# A minibinder for a LytTR family transcriptional regulator

The target was a LytTR family transcriptional regulator from Eubacteriales, possibly a single domain of it.

Target sequence: MKLRIEKGTEYTETEIIIHCLEVDERLNSLIAQIRMYDLTIPVKKEGRNYVLSTDSLYYFESVEEKTFAYQKAEVYECSLRLYELEERLAGTAFTRVGKACVLNTAVVEGVRPMLGGRLEALLENGERIVVSRHYVPAFKMKFGLGEREDV

Starting binder sequence: MSKKEKKELKRKRKKFRKRLKRLAKKFLKNPPSAEEFVATVKEAIADARADGVKTKYGSLAFLALLLYRIDRNIWFVLKDGGWDVVKKEKKQ

This is the structural model for those sequences.
């Protein structure tokens, strides 16, 4: 595998071009790592800056105009607002579940119906998140509750 | 799968859903313990699985109102063989 890097002030964005005969398992693994590098969220905790992979994040919550990013056991401040996070995380397992919450459906272990057409989601770390009625259809699509009836 | 096999599977699915409806009615009249609820529903799911019937979320929905009356730690979970029911304690 040959690697060529071209630098120049004319390049306003970093671009990765892969020339190959076919995309094999080794190349698929490399592409997946590149994609994970692009899907990171800048956060802050105790005056220090971090860049977190989205697959390590459980949910984001807006509290008093501040956004917080939650991992399994850690909480960080995030400078992105929830609507920006929705845009950045489009096409991932993340989905809005309330006015103040964006949830990673990949860390949901189970659900239970609630009154008023809501759902409660159980996360892998034992936390419980309410999915408001308005957001239930989108949540169901990503979590797989809209299974087709097949035999 | 043949036409006969598809028709038989459809009958078994209807049998399973009818069983869950009966359980819902019984449990509304005489609410069980959380342990009895889970064990009884798991038995119905296991019997349906033995018949080749995959448990869908909509089938468990008949039991949804009971979750509020029995125990808040009862959850519907997605597994390889379809939806299941468990009791899980809140993390301390």
């Amino acid at each position: 595998m040959k690697l060529r890097i071209e630098k120049g002030t004319e390049y306003t964005e970093t671009e990765i071009i892969i020339h190959c005969l076919e995309v094999d398992e080794r190349l698929n693994s490399l592409i997946a790592q590149i994609r994970m590098y692009d899907l990171t969220i800048p956060v802050k905790k105790e005056g220090r800056n971090y860049v977190l992979s989205t697959d390590s994040l459980y949910y984001f919550e807006s509290v008093e105009e501040k956004t917080f990013a939650y991992q399994k056991a850690e909480v960080y401040e995030c400078s992105l607002r929830l609507y920006e996070l929705e845009e950045r995380l489009a096409g991932t397992a993340f989905t809005r579940v309330g006015k103040a919450c964006v949830l990673n459906t990949a860390v949901v272990e189970g659900v239970r119906p609630m009154l008023g057409g809501r759902l409660e989601a159980l996360l892998e770390n034992g936390e419980r998140i309410v999915v408001s009625r308005h957001y239930v259809p989108a949540f169901k699509m990503k979590f797989g509750l809209g299974e087709r009836e097949d035999v | 799968m043949s036409k006969k096999e598809k028709k038989e599977l459809k009958r078994k699915r209807k049998k399973f859903r009818k069983r869950l409806k009966r359980l819902a009615k019984k449990f509304l009249k005489n609410p069980p313990s959380a342990e009895e609820f889970v064990a009884t529903v798991k038995e119905a799911i296991a019997d349906a699985r033995a018949d080749g019937v995959k448990t869908k979320y909509g089938s468990l929905a008949f039991l949804a109102l009971l979750l509020y009356r029995i125990d808040r730690n009862i959850w519907f979970v997605l597994k390889d063989g379809g939806w299941d029911v468990v009791k899980k304690e809140k993390k301390q």

Every structure and verdict here reflects a computed view of the interface, not a laboratory measurement.

## 1. Positions 67 and 90

The first mutant changed L to Y at binder position 67 and K to D at position 90. In helix 3, L67 had rested against target R112 and made a backbone hydrogen bond with it, while K90 had grazed target G126 and R128. The predicted verdict was destabilizing for binding.

No reliable bound arrangement emerged, leaving the cause unclear. The starting design remained the incumbent, the best so far.

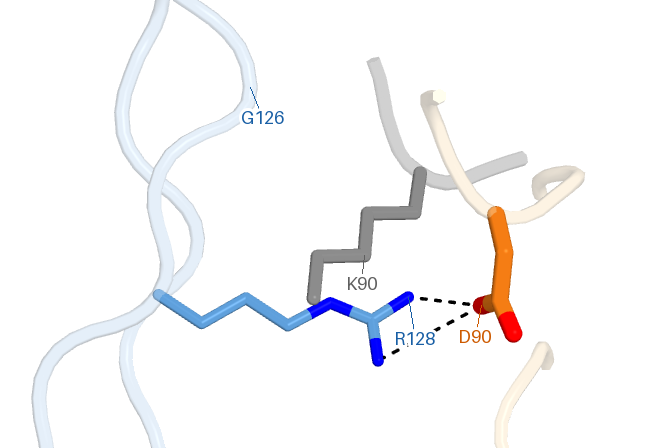
K to D at position 90 near target G126 and R128, with the old side chain gray, the new one orange and target residues blue. The close-ups each come from a single predicted structure, whose polar contacts are dashed; the text counts only contacts that most of the models share.

## 2. Positions 72 and 78

This mutant changed R to K at position 72 and L to E at position 78. Loop residue R72 had made backbone hydrogen bonds with target R112 and R128, and L78, in strand 1, had brushed target E109 and F143. Under these replacements, predicted binding was worse.

The mutant could not be placed with confidence. Repulsion between the new glutamate and target E109 may have contributed.

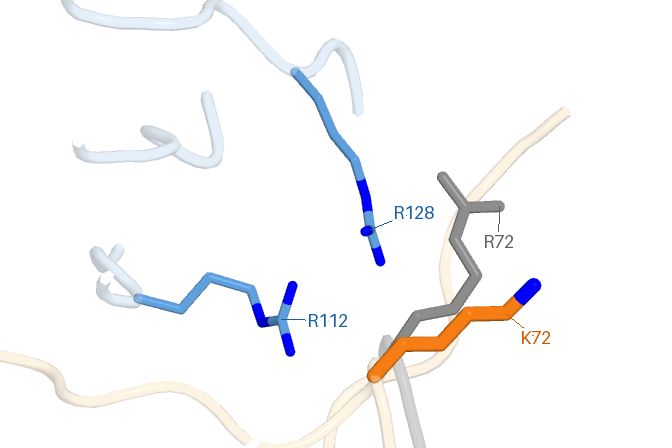
R to K at position 72, beside target R112 and R128.

## 3. Positions 72 and 75

The replacements were R to P at position 72 and W to F at position 75. R72 had held its positive charge near target R128, and W75, in strand 1, had covered target V111, R112, E120, A121, L122 and R128. Predicted affinity improved over the incumbent, and both replacements were kept.

P72 retained a backbone hydrogen bond to target R112, although binder L67 and I74 lost theirs. F75 met target V111, R112, L122 and R128. Relief of charge repulsion, a better-fitting ring, or both could explain the gain.

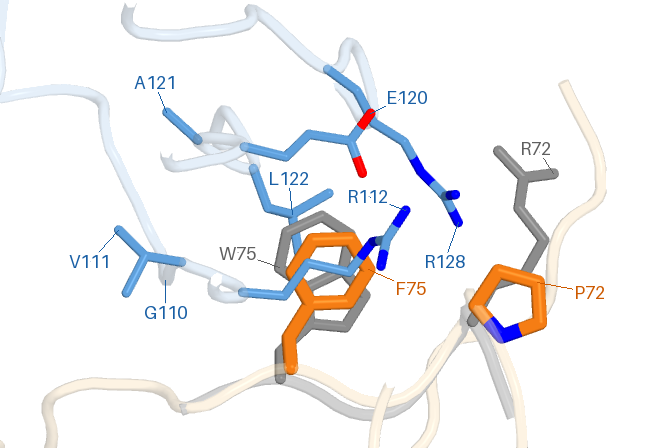
W to F at position 75 and R to P at position 72, with target residues including V111, R112, L122 and R128.

## 4. Positions 75 and 78

Next came F to W at position 75 and L to F at position 78. F75 had occupied the patch around target V111 and L122, while L78 had only skimmed target E109 and F143. Placed in the incumbent, the pair shifted predicted binding unfavorably.

W75 additionally reached target G110, E120 and A121, and F78 paired its backbone with target E109, but binder F76 lost contact with target P113. The larger rings may have disturbed the seating of the strand.

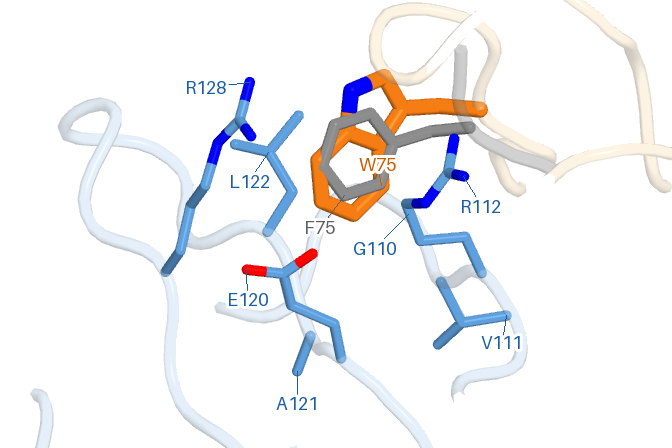
F to W at position 75, amid target G110, V111, R112, E120, A121, L122 and R128.

## 5. Positions 71 and 78

This mutant changed D to S at position 71, a loop site without steady target contact, and L to K at position 78, at the fringe of target E109 and F143. Introducing them raised predicted binding greatly, and the mutant became the incumbent.

S71 made no lasting contact. K78 paired its backbone with target E109, lay against target F143 and hydrogen-bonded to that residue's backbone, while binder K88 and K90 engaged target R128. Lysine plausibly suited the site by offering a hydrocarbon stem and a hydrogen-bonding tip, though its effect was not isolated.

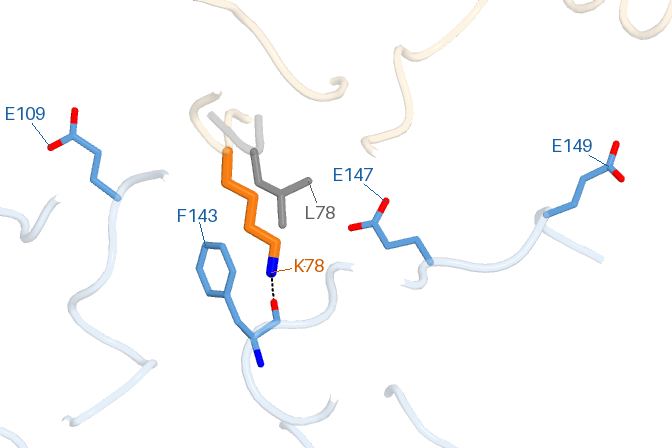
L to K at position 78, with target E109, F143, E147 and E149.

## 6. Positions 75 and 76

The replacements were F to L at position 75 and F to M at position 76. F75 had contacted target V111, R112, L122 and R128. F76 had paired its backbone with target V111 and leaned on target P113. The computed verdict was strongly destabilizing for binding.

No dependable complex was obtained. Flat rings may have supported the strand in a way that aliphatic side chains could not.

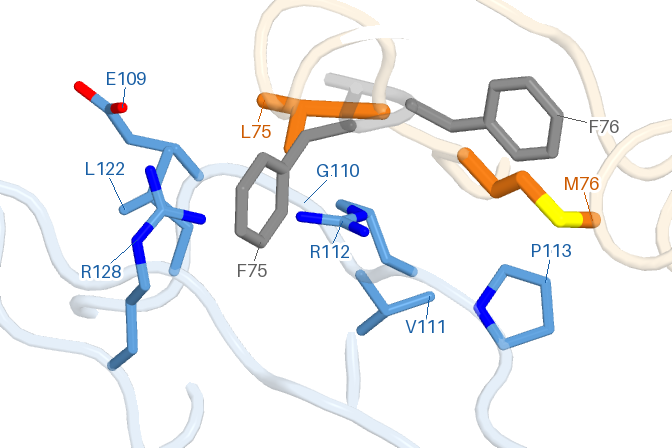
F to L at position 75 and F to M at position 76, along target E109 to P113, L122 and R128.

## 7. Positions 77 and 91

This mutant changed V to W at position 77 and K to L at position 91. V77 had sat against target E109 and G110, and K91 had hydrogen-bonded to the backbone of target N125. Under these replacements, modelled binding was far worse.

The binder's placement was uncertain. Tryptophan may have crowded the paired strands, and leucine offered no side-chain hydrogen bond.

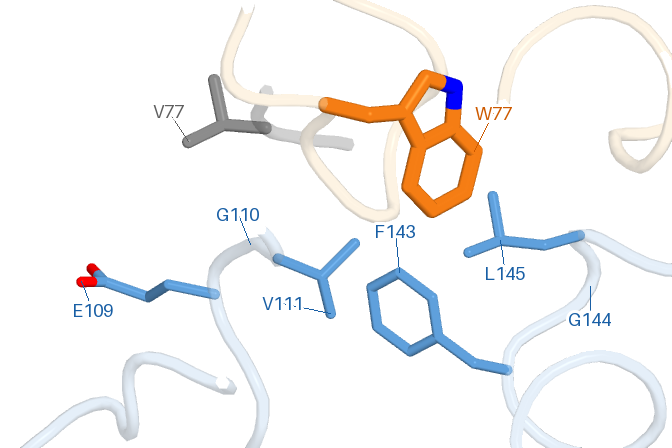
V to W at position 77, with target residues including E109, G110 and F143.

## 8. Positions 76 and 78

Here F to Y at position 76 accompanied K to L at position 78. F76 had engaged target V111 and P113, and K78 target E109 and F143. Predicted affinity diminished sharply versus the incumbent.

There was no trustworthy structure to inspect. Loss of the lysine's polar tip and an added hydroxyl at a nonpolar site were both possible causes.

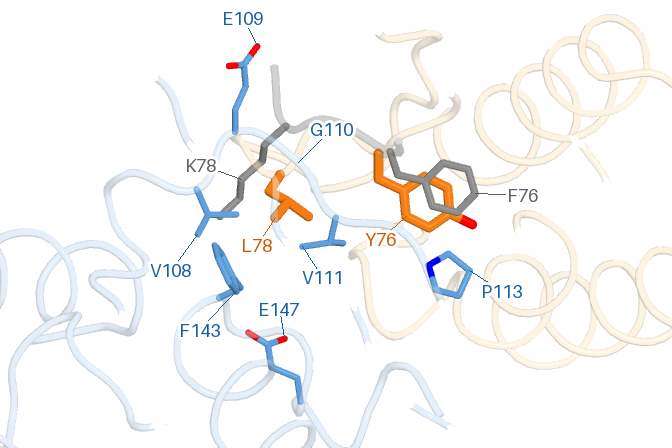
K to L at position 78 and F to Y at position 76, near target E109, V111, P113 and F143.

## 9. Positions 72 and 78

The replacements were P to R at position 72 and K to L at position 78. In the incumbent, P72 had backbone hydrogen bonds with target R112 and R128, and K78 bridged target E109 and F143. Together the replacements shifted predicted binding very unfavorably.

The binding geometry was unresolved. Both restored starting residues, which presumably revived the repulsion near target R128 and removed the hydrogen bond to target F143.

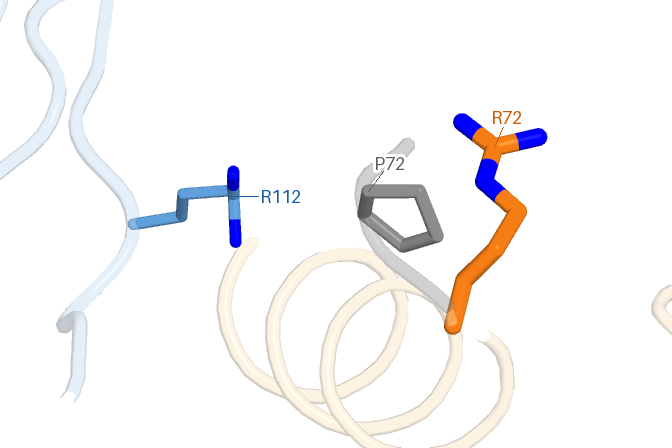
P to R at position 72 near target R112, with the mutant laid onto the earlier design's pose.

## 10. Positions 13 and 56

This mutant changed R to K at position 13 and K to L at position 56. R13, in helix 1, had no steady partner, and loop residue K56 had touched target E149. Introducing the pair raised predicted binding, and both were carried forward.

K13 stayed free, but the binder shifted. L56 met target L145, L60 reached target P113, and A64 gained target M114 and L115, while binder Y57 released target V111 and L145. Improved hydrophobic packing was a likely reason, although neither replacement was tested alone.

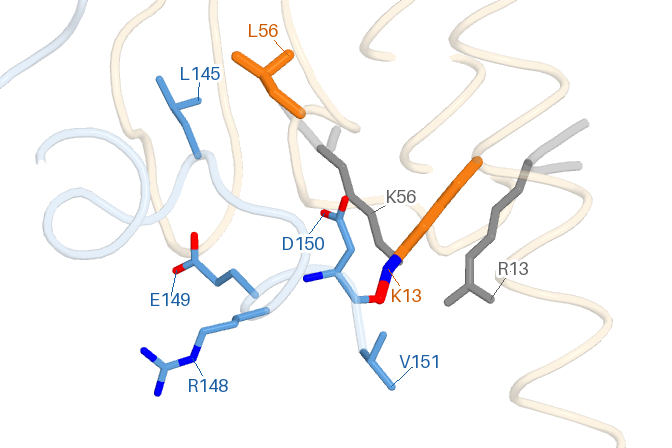
K to L at position 56 and R to K at position 13, with target L145 and R148 to V151.

## 11. Positions 64 and 89

Next came A to G at position 64 and E to V at position 89. A64, in helix 3, had nestled against target P113, M114 and L115, while E89 had grazed target R128. The predicted verdict was strongly destabilizing for binding.

G64 scarcely reached target P113, and V89 had no steady contact. The binder moved, gaining a salt bridge from R17 to target E149 but losing the contacts of its L56, L60 and L65. Glycine probably removed a useful methyl group and may have loosened the helix.

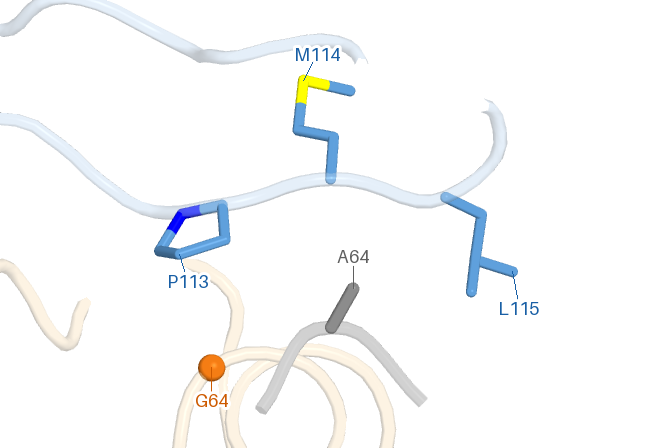
A to G at position 64, facing target P113, M114 and L115.

## 12. Positions 67 and 76

The replacements were L to T at position 67 and F to R at position 76. Both old side chains had pressed against target P113, and F76 had also paired with the backbone of target V111. Under these replacements, predicted binding was much worse.

No convincing arrangement was found. Polar and charged groups were probably poor substitutes around the nonpolar proline ring.

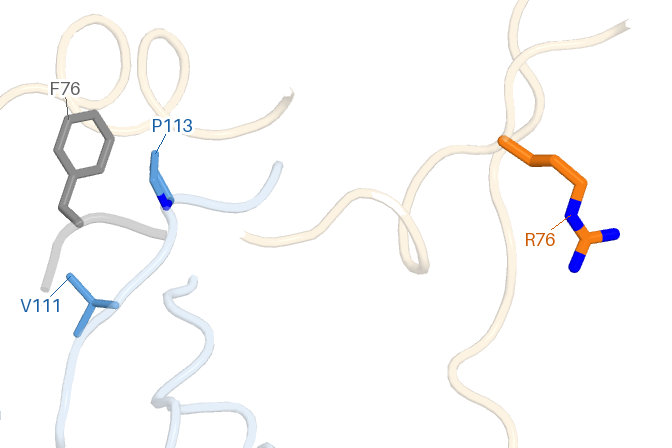
F to R at position 76 near target V111 and P113, with the mutant laid onto the earlier design's pose.

## 13. Positions 75 and 76

This mutant changed F to H at position 75 and F to Y at position 76. Between them, the phenylalanines had contacted target V111, R112, P113, L122 and R128. Expected affinity fell far below the incumbent's.

The new contacts could not be assigned reliably. Both replacements were aromatic but more polar, suggesting that a ring alone was insufficient at one or both sites.

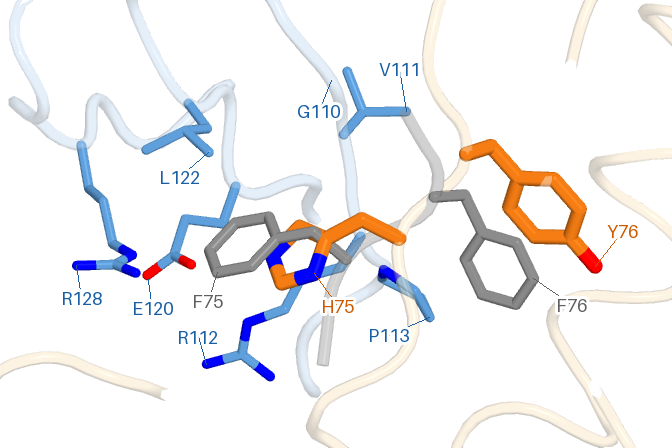
F to H at position 75 and F to Y at position 76, near target V111, R112, P113 and L122.

## 14. Positions 55 and 68

Here T to V at position 55 accompanied Y to P at position 68. T55 had lacked steady target contact, and Y68, in helix 3, had rested on target L115. Placed in the incumbent, the pair shifted computed binding unfavorably.

V55 stayed uninvolved, and P68 touched target M114 and L115. The binder moved, regaining the contacts of Y57 but losing those of L56 and L60. Proline, which lacks a backbone NH, may have altered the helix and its seating.

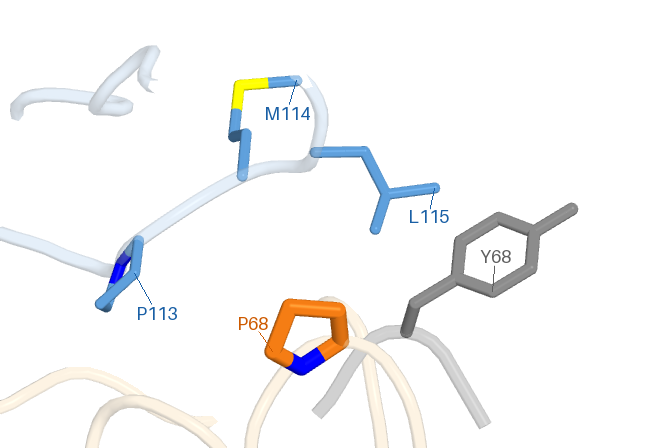
Y to P at position 68, beside target P113, M114 and L115.

## 15. Positions 74 and 75

The replacements were I to V at position 74 and F to W at position 75. I74 had lightly touched target R112, and F75 had covered target V111, R112, L122 and R128. Introducing them lowered predicted binding greatly.

No reliable complex emerged. Tryptophan again appeared in the poorer design, consistent with excess bulk, though valine may have contributed.

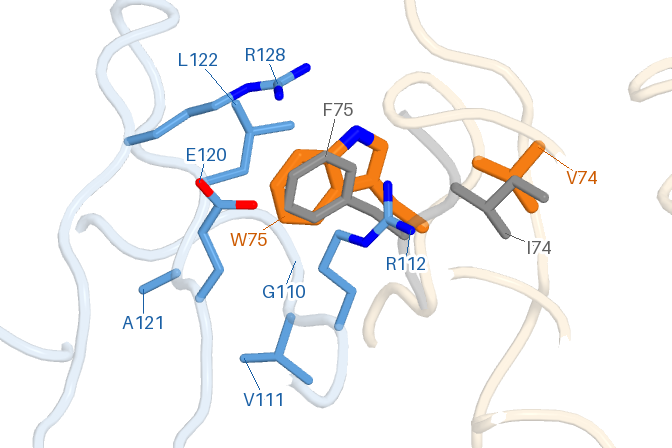
F to W at position 75 and I to V at position 74, near target V111, R112, L122 and R128.

## 16. Positions 73 and 75

This mutant changed N to I at position 73 and F to L at position 75. N73 had hydrogen-bonded to target R128, part of the patch beneath F75. The modelled verdict was strongly destabilizing for binding.

The bound position remained doubtful. Isoleucine lacked asparagine's polar amide, and leucine may have covered the patch less well than a ring.

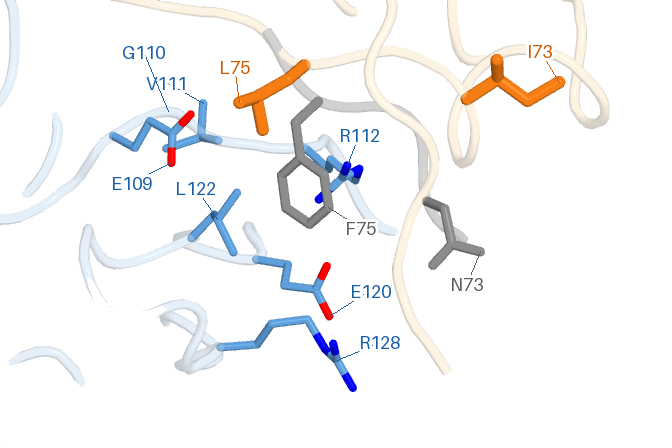
F to L at position 75 and N to I at position 73, near target V111, R112, L122 and R128.

## 17. Positions 13 and 75

The replacements were K to R at position 13, which had no steady contact, and F to M at position 75, which had met target V111, R112, L122 and R128. Under them, predicted binding was far worse.

R13 brushed target V151. M75 contacted target G110, R112 and L122 but missed V111 and R128, and the binder shifted, losing the contacts of L56 and L60. Flexible methionine probably anchored the strand less well than phenylalanine.

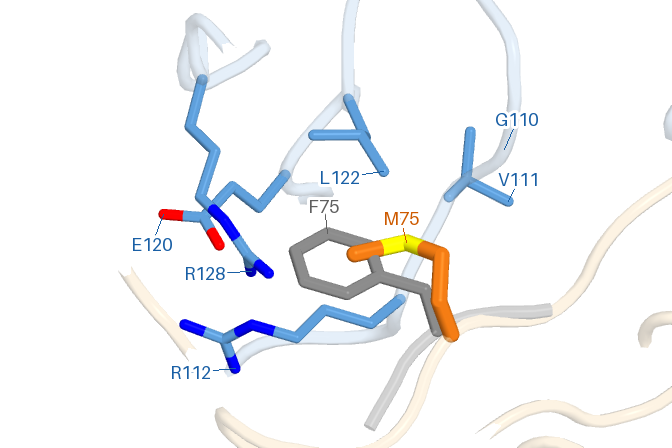
F to M at position 75, amid target G110, V111, R112, E120, L122 and R128.

## The resulting design

The best design was mutant 10, predicted to bind far better than the start. It carried R to K at position 13, K to L at 56, D to S at 71, R to P at 72, W to F at 75 and L to K at 78.

Final binder sequence: MSKKEKKELKRKKKKFRKRLKRLAKKFLKNPPSAEEFVATVKEAIADARADGVKTLYGSLAFLALLLYRISPNIFFVKKDGGWDVVKKEKKQ

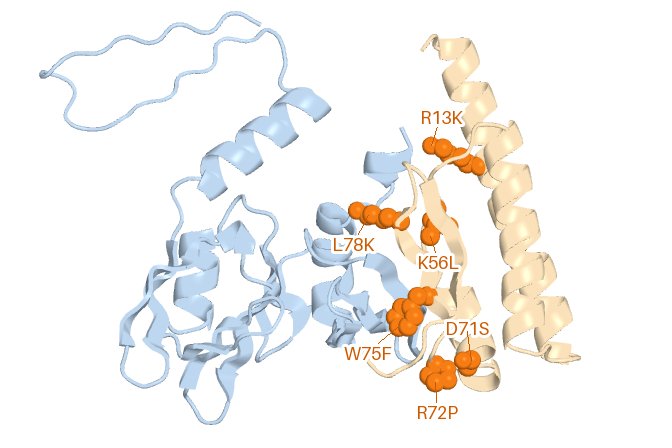
The whole final complex, with the target pale blue, the binder pale orange and side chains that differ from the start as orange spheres.

## What this target wanted from a binder

The predictions favored a binder strand paired with target V111 and E109 through the backbones of positions 76 and 78. Its preferred side chains were phenylalanine at 75 for the patch of target V111, R112, L122 and R128, phenylalanine at 76 against target P113, compact valine at 77, and lysine at 78 reaching target F143.

Beside the strand, they favored nonpolar packing: binder L60, A64, L65, L67 and Y68 along target P113 to L115, and binder L56 and W83 on target L145. Uncharged P72 and N73 supplied hydrogen bonds to the target's arginines, and binder K88 formed a salt bridge with target E109.

The predictions disfavored designs with larger, aliphatic or more polar residues at 75, departures from phenylalanine at 76, bulk at 77, acidic or purely hydrophobic residues at 78, positive charge at 72, glycine at 64 or proline at 68. Because replacements always came in pairs, each single-position preference remained an inference.